The target is a peptidylprolyl isomerase from Polyangiales.

Target sequence: MADAKRQRHPDEPAKITAKHILVKYAGAKKAPESVTRTREEGCLRAQEARSKLEQGASFADVVSEYSEEPGAKSREGSVGTIQRSDVVPQFADAAFELKPGEVSHVVETDYGFHVIMRTE

Starting nanobody, numbered sequentially along the chain: QVQLQESGGGLVQAGGSLRLSCAASGNISSRYDYGWYRQAPGKEREFVAGIFSDGKTYYADSVKGRFTISRDNAKNTVYLQMNSLKPEDTAVYYCAVGRGGAWEYLGGAEYWGQGTQVTVSS

Predicted starting complex, target first:
Amino acid sequence: MADAKRQRHPDEPAKITAKHILVKYAGAKKAPESVTRTREEGCLRAQEARSKLEQGASFADVVSEYSEEPGAKSREGSVGTIQRSDVVPQFADAAFELKPGEVSHVVETDYGFHVIMRTE
Amino acid sequence: QVQLQESGGGLVQAGGSLRLSCAASGNISSRYDYGWYRQAPGKEREFVAGIFSDGKTYYADSVKGRFTISRDNAKNTVYLQMNSLKPEDTAVYYCAVGRGGAWEYLGGAEYWGQGTQVTVSS
């Protein structure tokens, strides 16, 4: 039986629709050998991507330039409609606190650095 | 506790077609997204095509217009129709299933098939 006091955000939606940009670094989970940037360089690159979004660049363009997730360009960064349990905790925590249209801070997971936008 | 079984691979001449199938069995969620990936010898595994649980499809640029992903939810099966095949398409093709779409960042695919060889001769 769920306890309402244990809910992370009482107003948190059960599902959201989101997009993201993934910047990888050498040694991140599933990073290809072709990615040679350091973790610190990866963080800075993700911060640059986020800054461009804040300055009005389209999400699709920033995905095309920065995201290293296979197929991200074709999806314009879309991850579809997700529940909290569908994704790793660090991604979920950042994504589910967003309002529609909001962009997250830079978020690190084992896979690299993410910039997340909630679309619905 | 999900198993993925690929079939349909083989040897084909350039310009030909193949249809890959991936049958999922076990504890299948209707919210699973499916994808096809491929890996050629000495190369990194790359995304080929994906289909979200809501039916939206996505393709790598190298295959767009030639490959079509589809799914049959009643059979828990996903397909990859591969037309106008080129020698560059030669690879082991893997089916993958997971939740939350963007296969590598969200925990990746939760389950992978063992792969099926596609060889395109000139």
């Amino acid at each position: 039986m769920a306890d309402a006091k244990r809910q992370r955000h009482p107003d948190e939606p059960a599902k959201i629709t989101a997009k993201h940009i993934l910047v990888k670094y050498a040694g991140a989970k599933k990073a290809p050998e072709s990615v040679t940037r350091t973790r610190e360089e990866g963080c800075l690159r993700a911060q640059e991507a986020r800054s461009k979004l804040e300055q009005g660049a389209s999400f699709a363009d920033v995905v095309s330039e920065y995201s290293e997730e296979p197929g991200a360009k074709s999806r314009e960064g879309s991850v579809g409609t997700i529940q909290r349990s569908d994704v790793v905790p660090q991604f979920a925590d950042a994504a589910f606190e967003l309002k529609p249209g909001e962009v997250s801070h830079v978020v690190e997971t084992d896979y690299g650095f993410h910039v997340i936008m909630r679309t619905e | 506790q999900v198993q993925l079984q690929e079939s349909g691979g083989g040897l084909v001449q350039a310009g030909g077609s193949l249809r890959l199938s991936c049958a999922a069995s076990g504890n299948i969620s209707s919210r699973y997204d499916y994808g096809w990936y491929r890996q050629a010898p000495g190369k990194e595994r790359e995304f080929v095509a994906g289909i979200f649980s809501d039916g939206k499809t996505y393709y790598a640029d190298s295959v767009k217009g030639r490959f079509t992903i589809s799914r049959d939810n009643a059979k828990n099966t996903v397909y990859l129709q591969m037309n106008s095949l080129k020698p560059e398409d030669t690879a082991v093709y893997y089916c993958a299933v997971g939740r939350g779409g963007a296969w590598e960042y969200l925990g990746g695919a939760e389950y992978w098939g063992q792969g099926t060889q596609v060889t395109v001769s000139s």

All structures and outcomes here are computed rather than measured, with each change judged by how a structure prediction model scores the interface.

Q: The starting nanobody is the first reference. In its CDR3, R99 forms a salt bridge with target D86, and L106 rests against target V79, V87 and F91. What does R99W+L106V do?

A: It is predicted to bind about equally well, and the reference stays. W99 touches D86 without a salt bridge. V106 keeps V87 and F91, trades V79 for target H20, and makes a backbone hydrogen bond with target V88. The salt bridge may be dispensable, or the substitutions may offset each other.

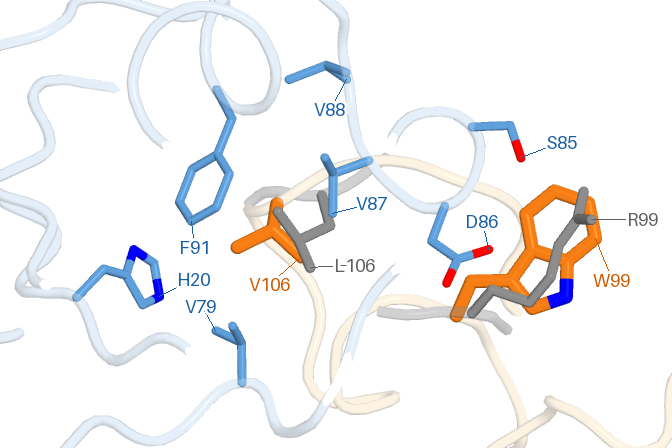
R99W+L106V near target D86, V87 and F91, with old side chains gray, new ones orange and target residues blue. Only one of the repeated predictions is pictured each time, with dashes for its possible hydrogen bonds; only those that persist from model to model count as bonds in the text.

Q: Binder E104, in CDR3, lies against target K30. How does the shorter acid of E104D fare?

A: The score is essentially unchanged, so E104 stays. D104 forms a salt bridge with K30, but such pairs often gain little when water competes for both charges.

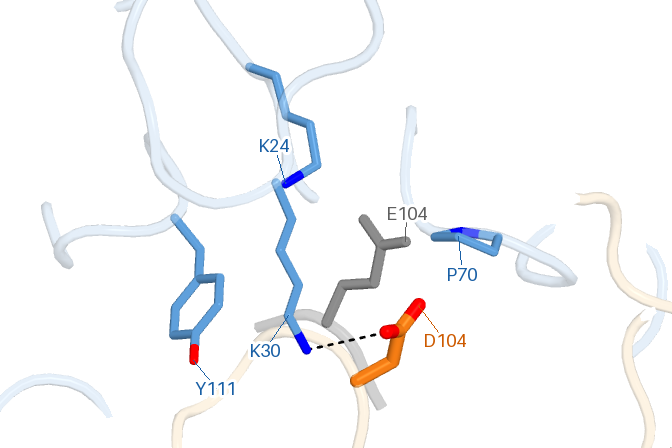
E104D with target K24, K30, P70 and Y111.

Q: The backbone of binder Y59, in CDR2, hydrogen-bonds to target S74, while Y105 in CDR3 contacts target L22 and E69. What follows from Y59L+Y105R?

A: The variant is less likely to bind, by the model, and is dropped. L59 only grazes S74, and R105 only grazes target Y111. Arginine may be a poor substitute for a ring beside hydrophobic L22, though either substitution could be responsible.

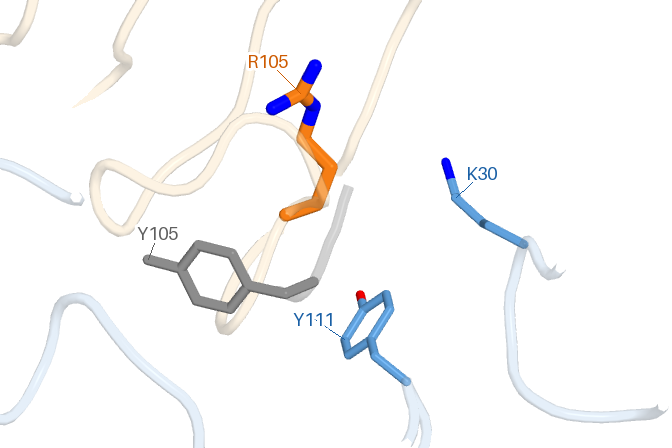
Y105R near target K30 and Y111, with the old binder laid onto the new pose.

Q: Binder W103, in CDR3, has no consistent contact with the target. What is the effect of W103F?

A: It is computed to be favorable and becomes the reference. F103 makes no consistent contact either, so contacts do not explain the gain. The smaller ring might help the loop settle.

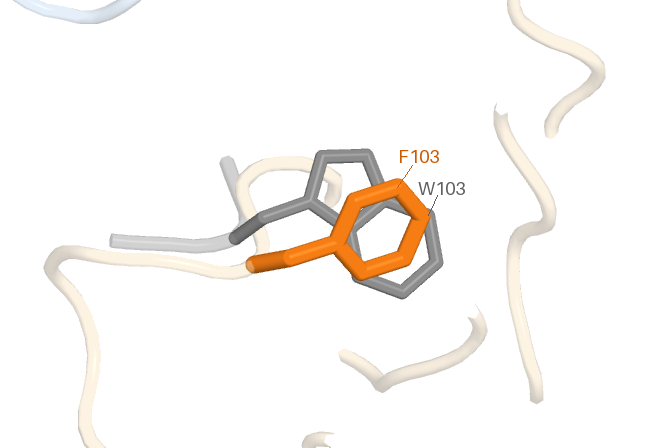
W103F, with no target residue close enough to draw.

Q: Binder Y58, in CDR2, leans on target S74 and R75, both helical residues. What happens with Y58R?

A: Predicted binding is far worse, and Y58 is kept. The model cannot place the variant on the target with any certainty. A likely reason is that an aromatic ring suits the flat, charged end of R75, whereas another arginine brings repulsion.

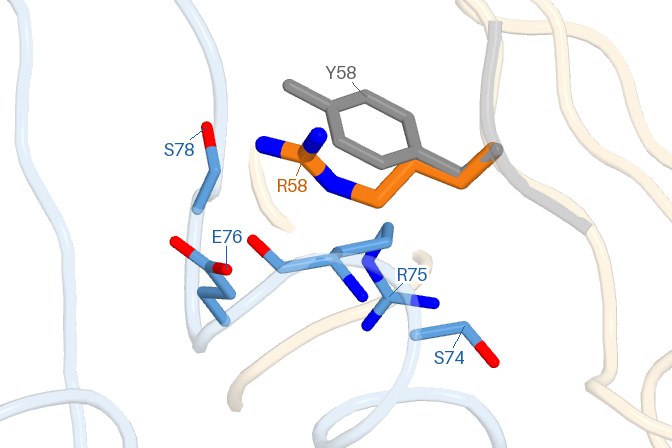
Y58R near target S74 and R75, with the variant laid onto the earlier design's pose.

Q: Binder D33, in CDR1, brushes target V79, and R99 still has its salt bridge with target D86. How does D33S+R99S compare?

A: It is superior by the score and takes over as the reference. S33 has no regular target contact, and S99 only skims D86. However, binder R31 now rests against D86, binder G100 makes a backbone hydrogen bond with it, and the F103 backbone bonds to target E69. Smaller side chains may let CDR3 sit closer, or removing an acid near hydrophobic V79 may help. The credit cannot be divided.

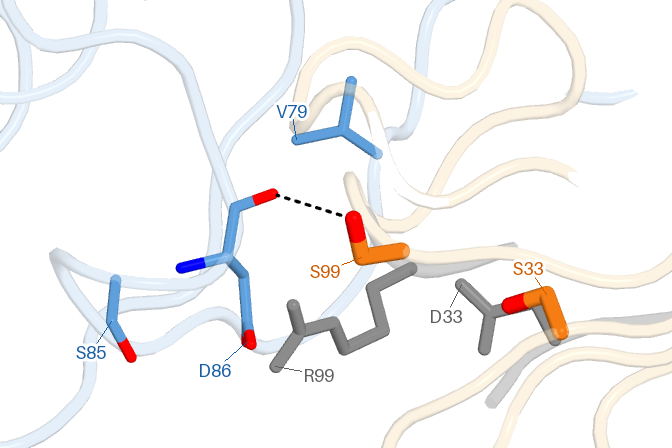
D33S+R99S with target V79, S85 and D86.

Q: Binder S99 skims target D86, and G107, also in CDR3, shares a backbone hydrogen bond with that residue. What does S99Y+G107N do?

A: The pair is predicted to bind worse and is set aside. Both new side chains touch D86, and N107 bonds to its backbone, but the bonds from binder G100 to D86 and from F103 to target E69 disappear. Added bulk at either position may shift the loop.

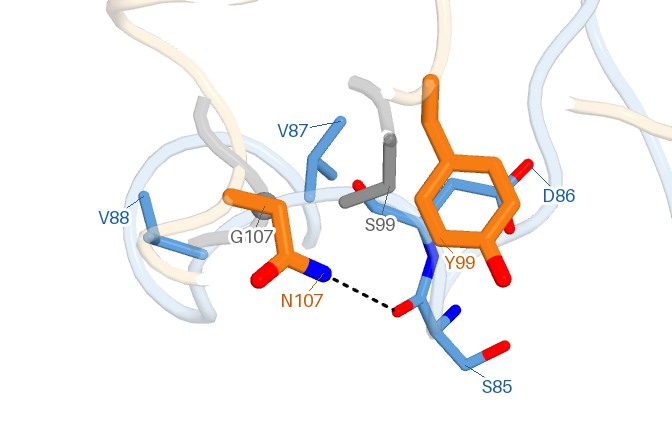
S99Y+G107N with target S85, D86, V87 and V88.

Q: Binder S53, in CDR2, makes no lasting contact with the target. What comes of S53W?

A: The model finds it less likely to bind, so S53 remains. W53 lies against target T81 and bonds to its backbone, while binder R31 stops resting on target D86 and E104 loses a backbone bond to target K30. The new contact seems to cost some of the fit elsewhere.

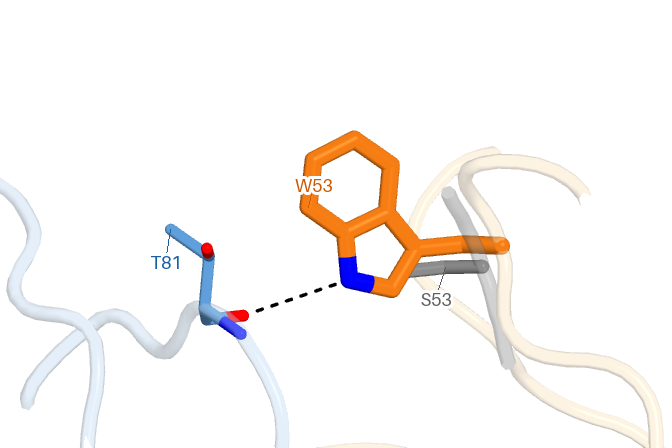
S53W with target T81.

Q: Binder Y59 now only brushes target S74, and A109 in CDR3 has no regular target contact. How does Y59V+A109D fare?

A: It is predicted to bind better and is the new reference. The V59 backbone hydrogen-bonds to S74, while D109 makes no consistent contact. Elsewhere, binder E44 bonds to target S34, S99 settles against target D86, and G101 pairs backbones with target V79, although the G100 and F103 bonds are lost. Valine's preference for an extended backbone may help, but neither substitution is tested alone.

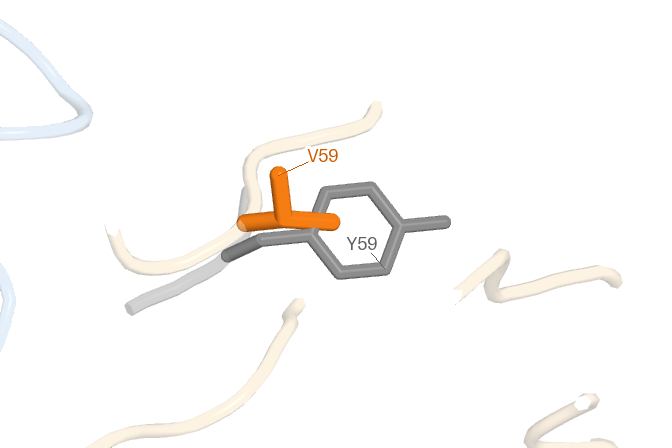
Y59V, with no target residue close enough to draw.

Q: Binder S29, in CDR1, has no stable target contact, and S99 sits against target D86. What is the result of S29N+S99G?

A: The pair is computed to be strongly unfavorable and is discarded. N29 also lacks stable contacts, and G99 hardly reaches D86. Binder G101 loses its bond with target V79, and Y105 lets go of target L22 and K24. Glycine may loosen CDR3, though an effect of N29 cannot be excluded.

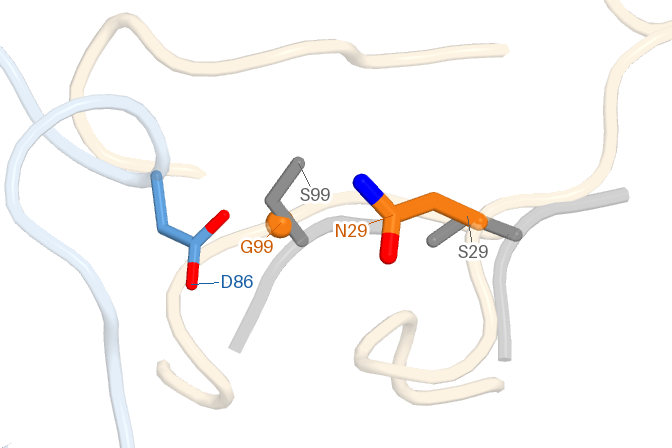
S29N+S99G with target D86.

Q: Binder R31, in CDR1, touches target Q83 and forms a salt bridge with D86. F52, in CDR2, covers target R75, S78, V79 and G80. What about R31Q+F52Q?

A: This variant is inferior by the score, and the reference holds. Q31 hydrogen-bonds to target K15, D86 and the T81 backbone, while Q52 bonds to S78. These polar contacts apparently do not make up for losing the salt bridge, the ring's broad coverage, or both.

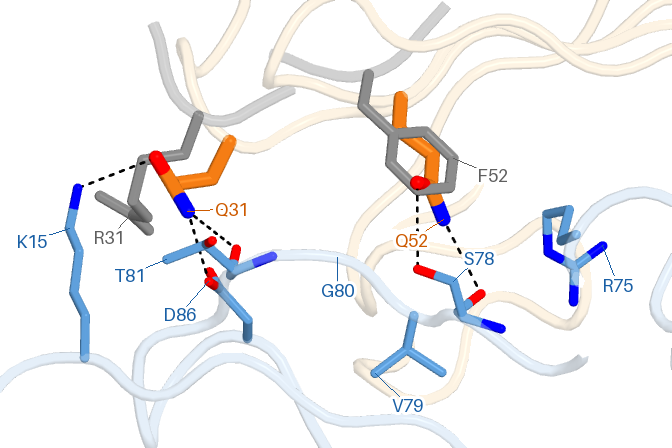
R31Q+F52Q with target K15, R75, S78, V79, G80, T81 and D86.

Q: Binder S99 contacts target D86. L106 nestles among target V79, V87 and F91, with a backbone bond to V88. How does S99T+L106Y do?

A: It is much less likely to bind, by the model, and is not kept. T99 adds a bond to the D86 backbone. Y106 retains the V88 bond but leaves the hydrophobic patch for target H20, L22, E69, Y111 and H114. Tyrosine may be too large for a site that both leucine and valine occupy, though T99 could contribute.

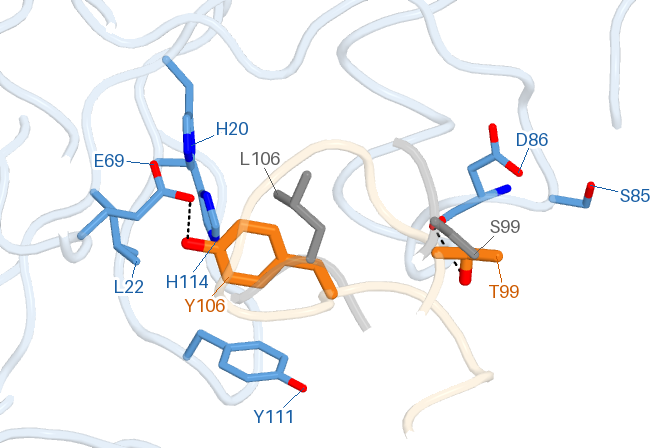
S99T+L106Y with target H20, L22, E69, D86, Y111 and H114.

Q: Binder G107 lightly touches target D86, V88 and Y111. What does G107L change?

A: Predicted binding becomes much worse, so glycine stays. L107 meets target V87, but binder E104 loses its bond to target K30, Y105 leaves target L22, and E44 loses target S34. Together with the G107N variant, this suggests that the loop needs glycine's small size or backbone freedom here.

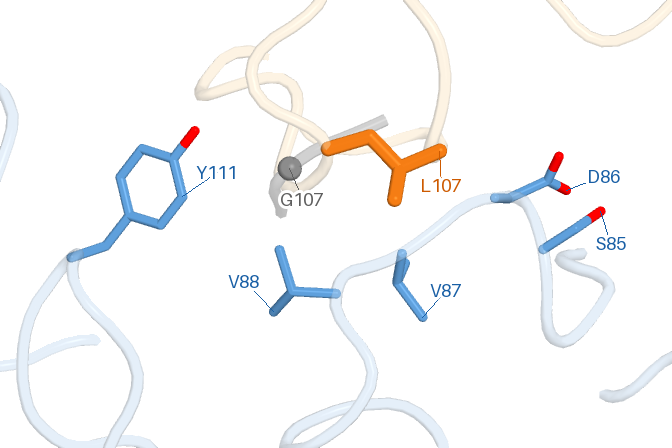
G107L with target D86, V87, V88 and Y111.

Q: Binder R31 contacts target Q83 and pairs with D86, while A102 in CDR3 sits against target E69 and V79. What follows from R31N+A102F?

A: The pair is far inferior by the score and is dropped. N31 only grazes target K15, Q83 and D86, F102 only grazes target R75, and binder G108 loses its backbone bond with D86. Asparagine lacks arginine's reach and charge, and phenylalanine may not fit alanine's space. Either could drive the decline.

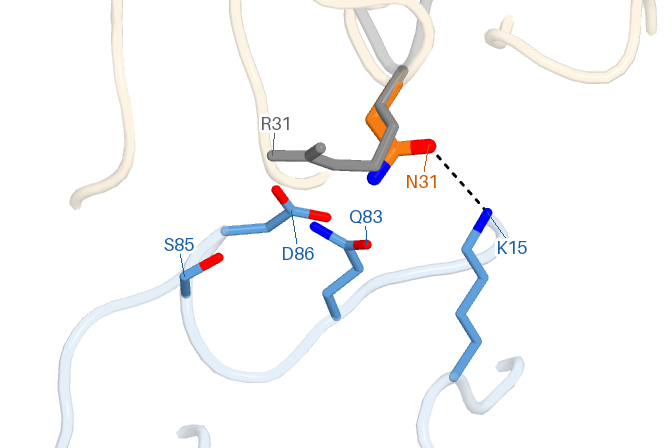
R31N with target K15, Q83, S85 and D86.

Q: Binder S99 rests against target D86. What is the effect of S99H?

A: It is computed to be unfavorable, and serine remains. H99 still touches D86, but binder A102 loses target V79, suggesting a small shift of the loop. Size alone may not explain this, since the glycine and threonine variants also score worse, albeit alongside other substitutions.

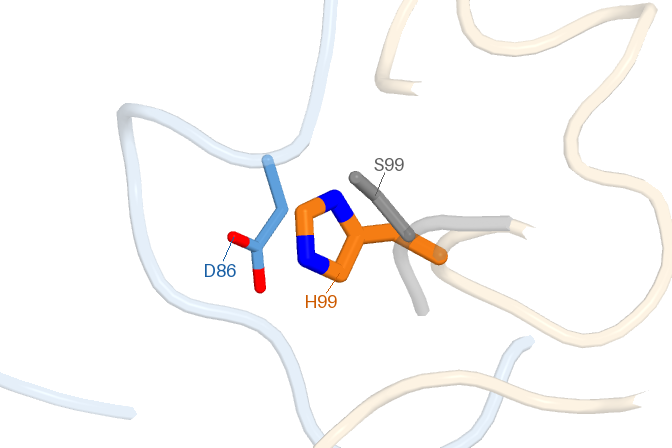
S99H with target D86.

The best design overall is the reference from trial 9, carrying D33S+Y59V+R99S+W103F+A109D. It is predicted to bind far better than the starting nanobody, and its modelled interface is confident.

Final sequence: QVQLQESGGGLVQAGGSLRLSCAASGNISSRYSYGWYRQAPGKEREFVAGIFSDGKTYVADSVKGRFTISRDNAKNTVYLQMNSLKPEDTAVYYCAVGSGGAFEYLGGDEYWGQGTQVTVSS

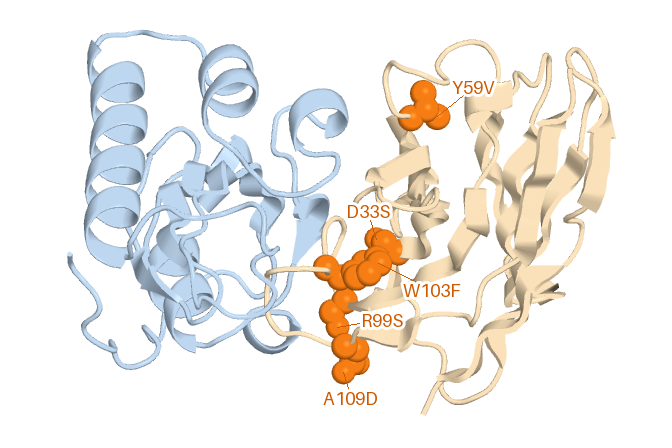
The final complex, with the target pale blue, the binder pale orange and side chains that differ from the start as orange spheres.

Against this target, the predictions favor aromatic CDR2 residues at binder positions 58 and 52, lying over target R75 and the neighboring V79 and G80. In CDR3, they favor an aliphatic residue at 106 for target V79, V87 and F91, and tyrosine at 105 among target L22, K24, K30, P70 and Y111. Target D86 is met by binder R31, S99 and the G108 backbone. Small residues at 102 and 107 appear to preserve the loop's fit, and phenylalanine is preferred to tryptophan at 103. Around this core, binder D61 and E110 pair with target K73 and K30, while framework F47 covers target P70 and G71, though these positions are untested.

The clearest things to avoid are arginine at binder position 58, leucine at 107, tryptophan at 53 and histidine at 99. Paired substitutions also caution against bulk at 102 or 106, and against giving up the charge at 31 or the rings at 52 and 105. Overall, the model favors keeping the existing aromatic, hydrophobic and backbone contacts over enlarging side chains to reach new ones.